How can a small protein hold on to a surface that offers exposed rings in one place and charged amines right beside them? Rings favor close nonpolar company, while lysines need water or a polar partner. That was the problem posed by this site on an MmcQ-like protein, and the binder was a nanobody. Structures and binding effects alike came from calculation, not from experiment.

The target sequence was: MDLAALRNICLAFPGAYEDYPFGPETAVFKVRANIAGGARHEAKLFALSSMDPRDLYVNLKCEPTLAVQLRAAHPEITGAWHMNKTHWNGVRLDGTLPDDMIRDMVEDSYDLVVAGLTRKQQEQLGWARLAGSRGVNQ

The starting nanobody, numbered sequentially and not by an antibody scheme, was: QVQLQESGGGLVQAGGSLRLSCAASGTTFSNYVPGWYRQAPGKEREFVATIFDDGKTSYADSVKGRFTISRDNAKNTVYLQMNSLKPEDTAVYYCAVYRLGDDVYEYWGQGTQVTVSS

This is the structural model for those sequences.
């Protein structure tokens, strides 16, 4: 998975956009539902990546039990640097992990973040929580 | 609930210096990444500087070598020392913090005007 592919995957999600709140060496992908009232707003980070092709990684939100399992199974996956390590994995993108696996992890991160938004925000994004499909009673 | 208060802006001649401060209340800076951002009239808001809890910093290329970000965690305050100011540095300067917890949140101050005359 290269940087261009990662960017394309992240930006294809509804409400997704790119930002650089930590400087030009780090891309942040946020989701925003455009709802009337206030500062337009609560954009939420669902992915954070380096911008150096020779040291490419992405931090992704992950269900805590799965995060532990993924780190145990894959040396490329660690607790995310400078983020809550219970809920965030750092994933090295050096070509050793399959692209489909990385795409699934990005989608899971987006879904976890959007699941925490209000129902109005979820509706604006066209997102629907599937009953029971994630194994979580909400 | 987190409130950010900027101070230290003003009018200065080119080549001069200013020091901006941002004080946080309602929390501590633990698990927060503070930064400075600016918006000139008619332009999008842009990144200026950030500092992590381990002291690592990042700067926009346009300010490297002239601006220095620092933090004082005991005072819940982040600073921006701005030296060798140019007219192009004229903007509203915003303090913001990212809380990198189980969910990620961002909080913004109201901004302080910096004007650099030629």
């Amino acid at each position: 998975m290269d940087l261009a592919a990662l960017r394309n995957i992240c930006l294809a999600f509804p409400g997704a956009y790119e930002d650089y709140p930590f400087g030009p060496e780090t891309a942040v992908f946020k989701v925003r539902a455009n709802i009337a009232g206030g500062a337009r707003h609560e954009a939420k980070l669902f992915a954070l990546s380096s911008m150096d092709p020779r040291d490419l990684y992405v931090n992704l939100k992950c269900e805590p039990t799965l995060a532990v399992q993924l780190r145990a199974a894959h040396p490329e996956i660690t607790g995310a640097w400078h983020m809550n390590k219970t809920h965030w994995n750092g994933v090295r993108l050096d070509g050793t992990l399959p692209d489909d696996m990385i795409r699934d992890m990005v989608e899971d991160s987006y879904d976890l973040v959007v699941a925490g938004l209000t129902r109005k925000q979820q509706e604006q994004l066209g997102w629907a929580r599937l009953a029971g499909s994630r194994g979580v009673n909400q | 609930q987190v409130q950010l208060q900027e101070s230290g802006g003003g009018l200065v001649q080119a080549g001069g210096s200013l020091r901006l401060s941002c004080a946080a209340s309602g929390t501590t800076f633990s698990n927060y990444v503070p930064g400075w951002y600016r918006q000139a009239p008619g332009k999008e808001r842009e990144f200026v500087a950030t500092i992590f809890d381990d002291g690592k910093t990042s700067y926009a290329d346009s300010v490297k070598g002239r601006f220095t970000i620092s933090r004082d965690n005991a005072k819940n305050t982040v600073y921006l020392q701005m030296n060798s100011l140019k007219p192009e540095d004229t903007a509203v300067y915003y303090c913001a913090v990212y809380r990198l917890g189980d969910d990620v949140y961002e909080y913004w101050g109201q901004g302080t005007q910096v004007t650099v005359s030629s």

At the outset, the binder's Val33, Phe47, Thr50, Phe52 and Tyr98 gathered around the target's loop residue Phe22. The binder's CDR3 loop ran past the target's Asn84 and Trp88 and offered acidic side chains to its Lys30 and Lys61. Each step mutated the best design so far, the parent, and was judged against it.

The first step, Y98V+D102L in CDR3, was predicted to be harmful. Tyr98 had lain against the target's Pro21, Phe22 and Lys30 and hydrogen-bonded to that lysine, whereas the shorter valine reached only Phe22. Leu102 still touched the target's His87 but lost the aspartate's backbone hydrogen bonds to Lys61 and Trp88. Either loss could have mattered.

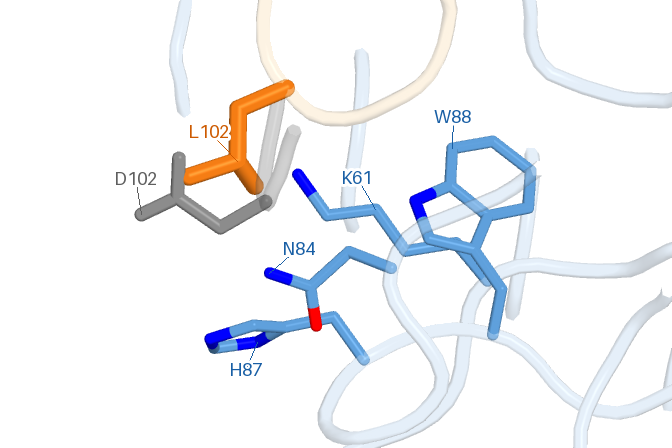
D102L beside the target's Lys61, Asn84, His87 and Trp88, with the old side chain gray, the new one orange and target residues blue. These views use one predicted model apiece and draw its polar contacts as dashes; a bond that most other predictions lack is treated as absent in the text.

T50E+F52D, in CDR2, came out far behind in the prediction, and no reliable binding arrangement emerged. Both original residues had rested on the target's Phe22, and Phe52 also met His82. Carboxylates are costly to strip of water and were probably poor replacements against an aromatic ring.

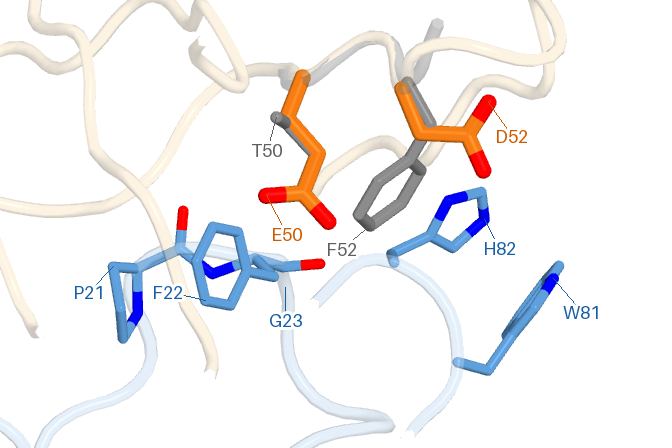
T50E+F52D laid onto the parent's pose, near the target's Pro21, Phe22, Trp81 and His82.

F52Y alone was disfavored by the calculation. The tyrosine kept the contacts with the target's Phe22 and His82, so local packing did not explain the result. Farther off, the binder's Leu100 and Asp102 lost backbone hydrogen bonds to Asn84 and Lys61, respectively, although Asp102 gained a bond to Asn84.

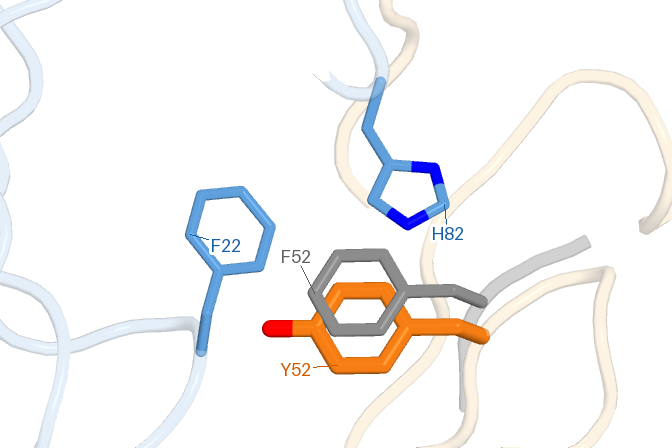
F52Y with the target's Phe22 and His82.

In CDR3, D103G was predicted to be neutral. The salt bridge to the target's Lys61 disappeared, the binder shifted, and the glycine backbone bonded to Lys30 instead. The binder's Leu100 reached Phe22 while releasing Asn84. Apparently the salt bridge could be traded for other contacts.

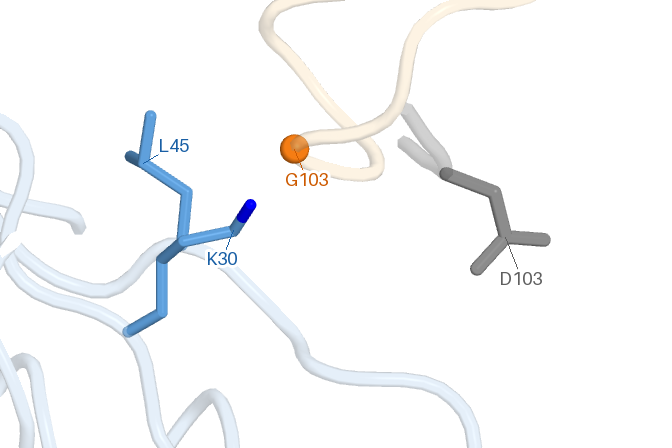
D103G near the target's Lys30 and Leu45, with the old binder laid onto the new pose.

The CDR2 pair F52L+K56V was predicted to be severely damaging and left the binder's placement uncertain. Lys56 had only grazed the target's Trp81, while Phe52 had spanned Phe22 and His82. That made the lost ring the likelier cause, since leucine is nonpolar but lacks a broad, flat face.

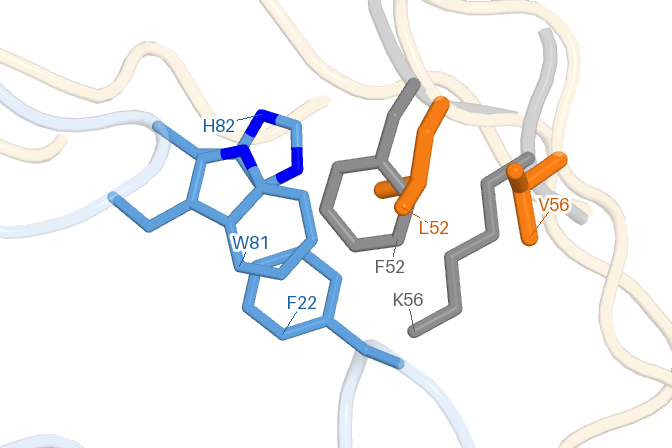
F52L+K56V with the target's Phe22, Trp81 and His82.

Next came V33I+S58Y, which fell behind the parent in the prediction. In CDR1, isoleucine touched the target's Phe22 just as valine had. In CDR2, Ser58 had hydrogen-bonded to the Phe22 backbone, and the tyrosine leaned on Glu25 instead. Bonds from CDR3 to the target's Asn84 and Trp88 also went. Bulk may have been a poor substitute for serine's well-placed hydroxyl.

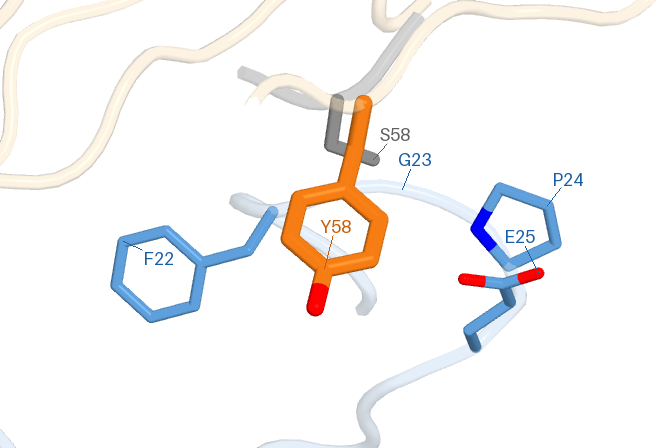
S58Y beside the target's loop from Phe22 to Glu25.

F52I+D102T was predicted to be deleterious. Thr102 preserved the backbone bonds to the target's Lys61 and Trp88, along with the His87 contact. Ile52, however, kept His82 and lost Phe22, and the binder's Leu100 let go of Met83 and Asn84. Suspicion again fell on position 52, though this step did not isolate it.

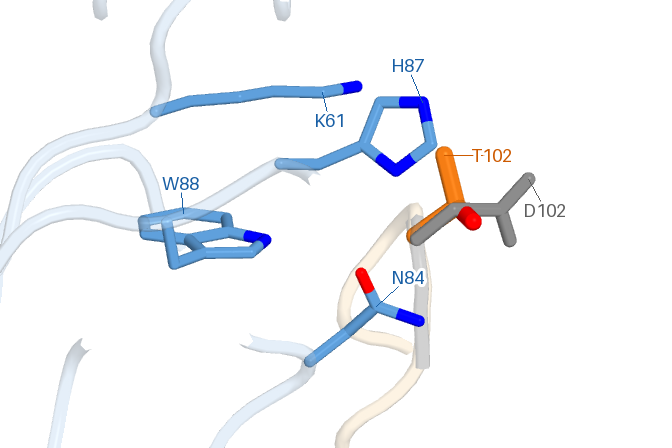
D102T with the target's Lys61, Asn84, His87 and Trp88.

The calculation disfavored Y59Q+G101K. In CDR2, Tyr59 had merely brushed the target's Pro24, and glutamine found no lasting partner. In CDR3, the Gly101 backbone had bonded to the target's Trp88, but lysine made no stable contact, and neighboring backbone bonds to Asn84 and Lys61 vanished. A long cationic side chain may have disturbed the loop's fit on this lysine-bearing surface.

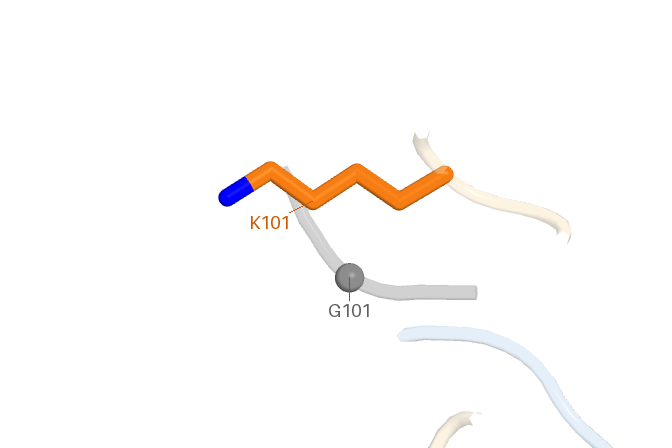
G101K, with the old binder laid onto the new pose and no target residue near enough to draw.

Y98R+D102N was predicted to be very harmful, with no trustworthy pose. The mutations removed a ring that had served the target's Pro21, Phe22 and Lys30, and an acid whose backbone had bonded to Lys61 and Trp88. Both made CDR3 more positive, so repulsion from the target's lysines was a plausible explanation.

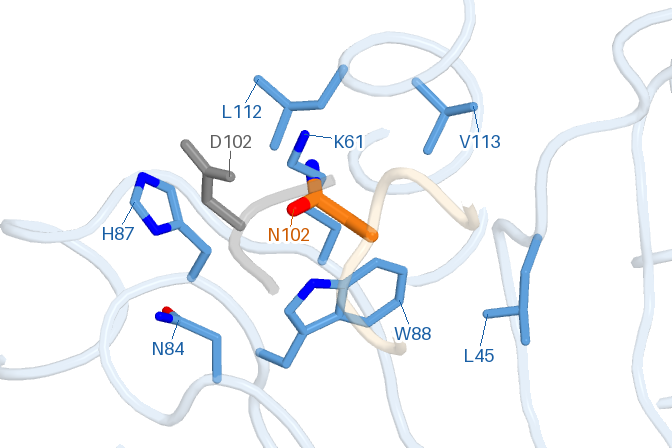
D102N laid onto the parent's pose, near the target's Leu45, Lys61, Asn84, His87 and Trp88.

With F52T+S58R, the design came out far behind in the prediction and could not be placed with confidence. Threonine was presumably too small to cover the target's Phe22 and His82 as the ring had, and arginine was a bulky replacement for the serine bonded to the Phe22 backbone. Their effects could not be separated.

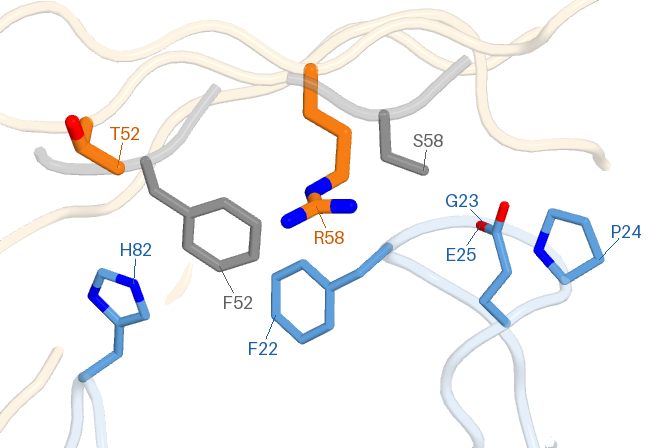
F52T+S58R with the target's Phe22, Gly23, Pro24, Glu25 and His82.

Y98H+D103N was predicted to be advantageous and became the parent. His98 kept only the target's Phe22 among the tyrosine's partners, and Asn103 exchanged the Lys61 salt bridge for packing and a hydrogen bond with Lys44. The binder shifted: its Asp102 took over the salt bridge and paired backbones with the target's Leu45, while its Leu100 reached Phe22. Backbone bonds to Asn84 and Trp88 were lost. A smaller ring and a neutral amide may together have let CDR3 settle differently, but neither could be credited alone.

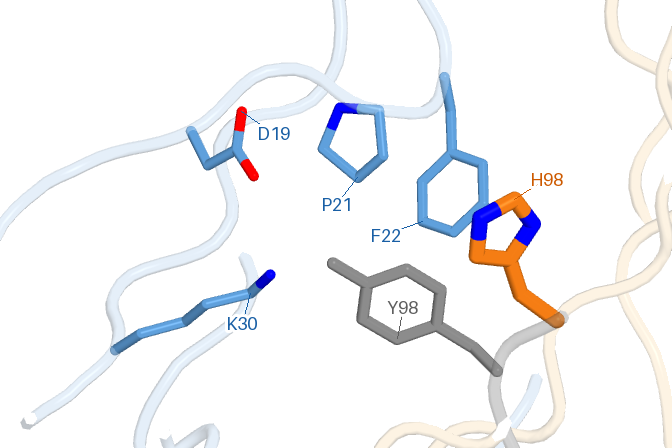
Y98H with the target's Asp19, Pro21, Phe22 and Lys30.

V33I+G101A was favored by the calculation, and both mutations were carried forward. Ile33 now reached the target's His82 as well as Phe22. Ala101, like the glycine in this parent, only skimmed Leu45, Met83 and Trp88. The binder's Leu100 gained the target's Leu48 and His82, although the Ser58 bond to Phe22 and the Asp102 bridge to Lys61 were lost. The small additions probably improved nonpolar packing. V33I had earlier been part of an unfavorable pair, which showed how little a double mutation reveals about either member.

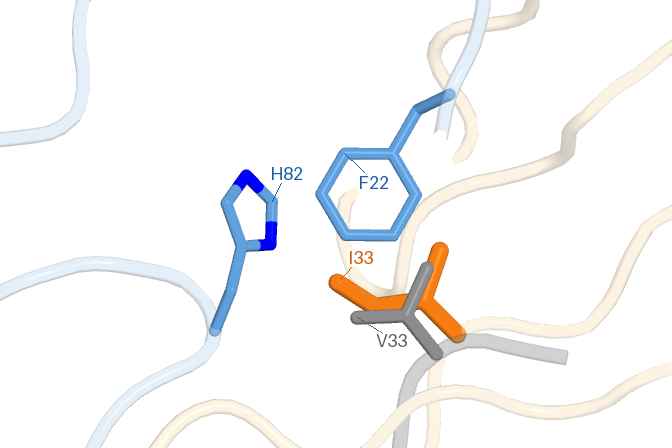
V33I with the target's Phe22 and His82.

F52L+D102Q was predicted to be strongly deleterious. Leu52 retained the target's His82 but not Phe22, as isoleucine had. Gln102 kept the backbone pairing with the target's Leu45 but gave up the salt bridge that aspartate made with Lys44 in this parent. The binder's Leu100 also lost Leu48 and His82. Poorer packing and the missing charge may both have contributed.

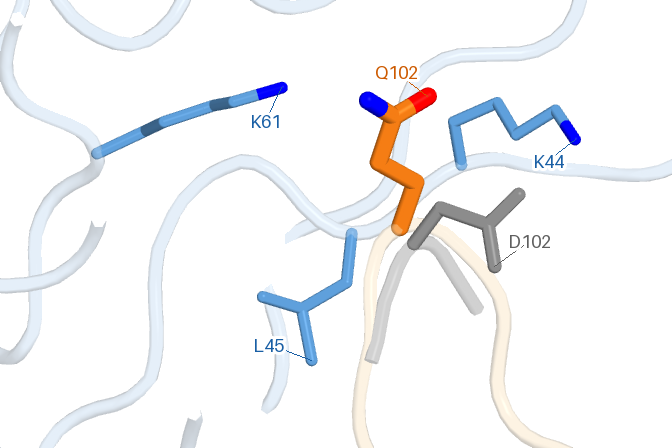
D102Q with the target's Lys44, Leu45 and Lys61.

On its own, S58L came out behind in the prediction. Ser58 was by then hydrogen-bonded to the target's Glu25, and leucine could only press against it. The binder's Phe47 also lost Pro24, and its Leu100 lost His82. Together with the tyrosine and arginine variants, this suggested that a small polar side chain suited position 58.

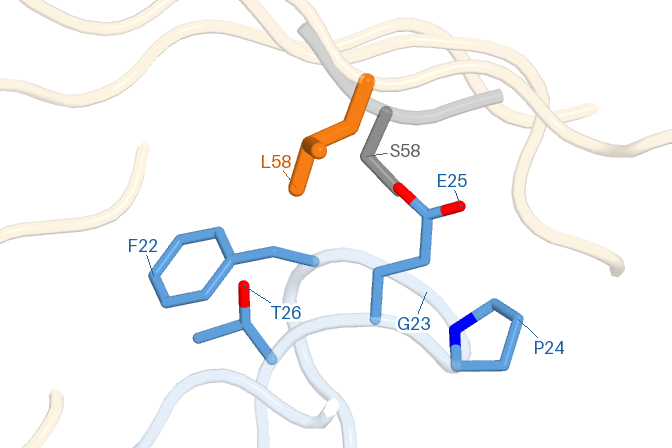
S58L beside the target's loop from Phe22 to Thr26.

In CDR3, L100M was predicted to be beneficial and gave a new parent. Leucine had touched the target's Phe22, Leu45, Leu48, His82 and Met83. Methionine kept just Phe22 and Met83, but the pose shifted and its backbone paired with Asn84. The binder's Ala101 and Asp102 made backbone bonds to Trp88 and Lys61, respectively, as Asp102 left Lys44 and Leu45. The flexible, unbranched side chain perhaps allowed the loop to recover its original hydrogen bonds while still touching Phe22.

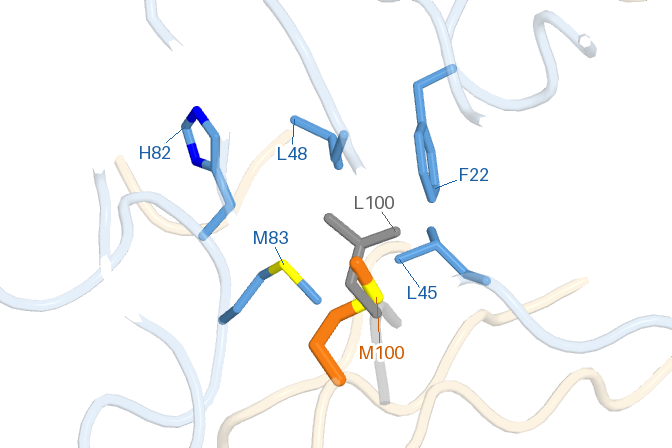
L100M with the target's Phe22, Leu45, Leu48, His82 and Met83.

F52Y, tried on this parent, was predicted to be highly damaging. The tyrosine stayed on the target's Phe22 and hydrogen-bonded to Thr26, but abandoned His82. The binder moved, its Met100 lost Met83 and Asn84, and its Ala101 lost Trp88. In both backgrounds, then, the added hydroxyl seemed to unsettle the backbone bonds of CDR3.

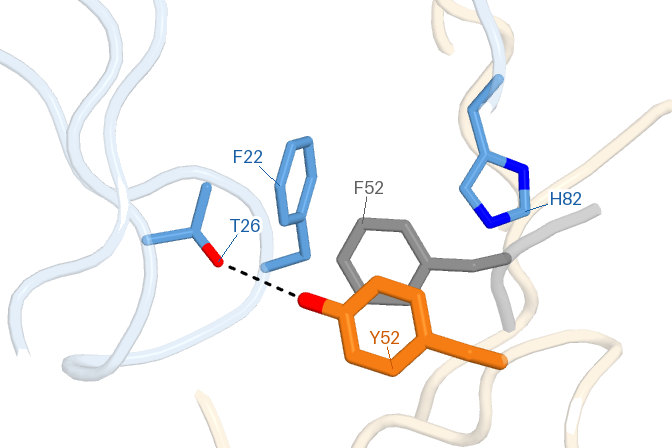
F52Y with the target's Phe22, Thr26 and His82.

The best design overall was the one reached with L100M, carrying V33I+Y98H+L100M+G101A+D103N. It came out far ahead of the start in the prediction, with a confidently modelled interface.

Its sequence was: QVQLQESGGGLVQAGGSLRLSCAASGTTFSNYIPGWYRQAPGKEREFVATIFDDGKTSYADSVKGRFTISRDNAKNTVYLQMNSLKPEDTAVYYCAVHRMADNVYEYWGQGTQVTVSS

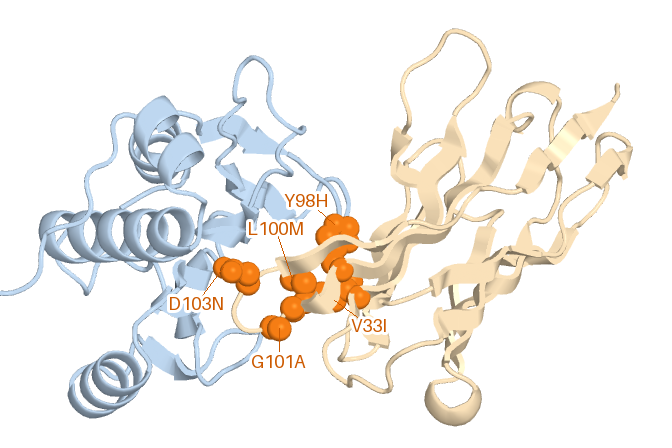
The whole final complex, with the target pale blue, the binder pale orange and side chains that differ from the start as orange spheres.

So what did this target want? Above all, the predictions favored enclosing its Phe22, here with the binder's Ile33, Phe47, Thr50, Phe52, His98 and Met100, while framework Tyr37 bonded to the backbone of the target's Pro21. Position 52 called for phenylalanine, spanning Phe22 and His82. Every design that replaced it fell behind, although only tyrosine was tested alone. Position 58 was best left small and polar, able to bond to the target's Glu25 or the nearby backbone.

In CDR3, the predictions favored flexible methionine at 100, a small residue at 101 and aspartate at 102, with their backbones bonded to the target's Asn84, Trp88 and Lys61. Position 103 did not need a charge, and asparagine there ended up bonded to Lys61, while the binder's Glu106 kept its salt bridge to Lys30. What the calculations counseled against, often on the evidence of paired mutations, was putting acids against the target's Phe22, adding bulk at binder position 58, or bringing positive charge into CDR3.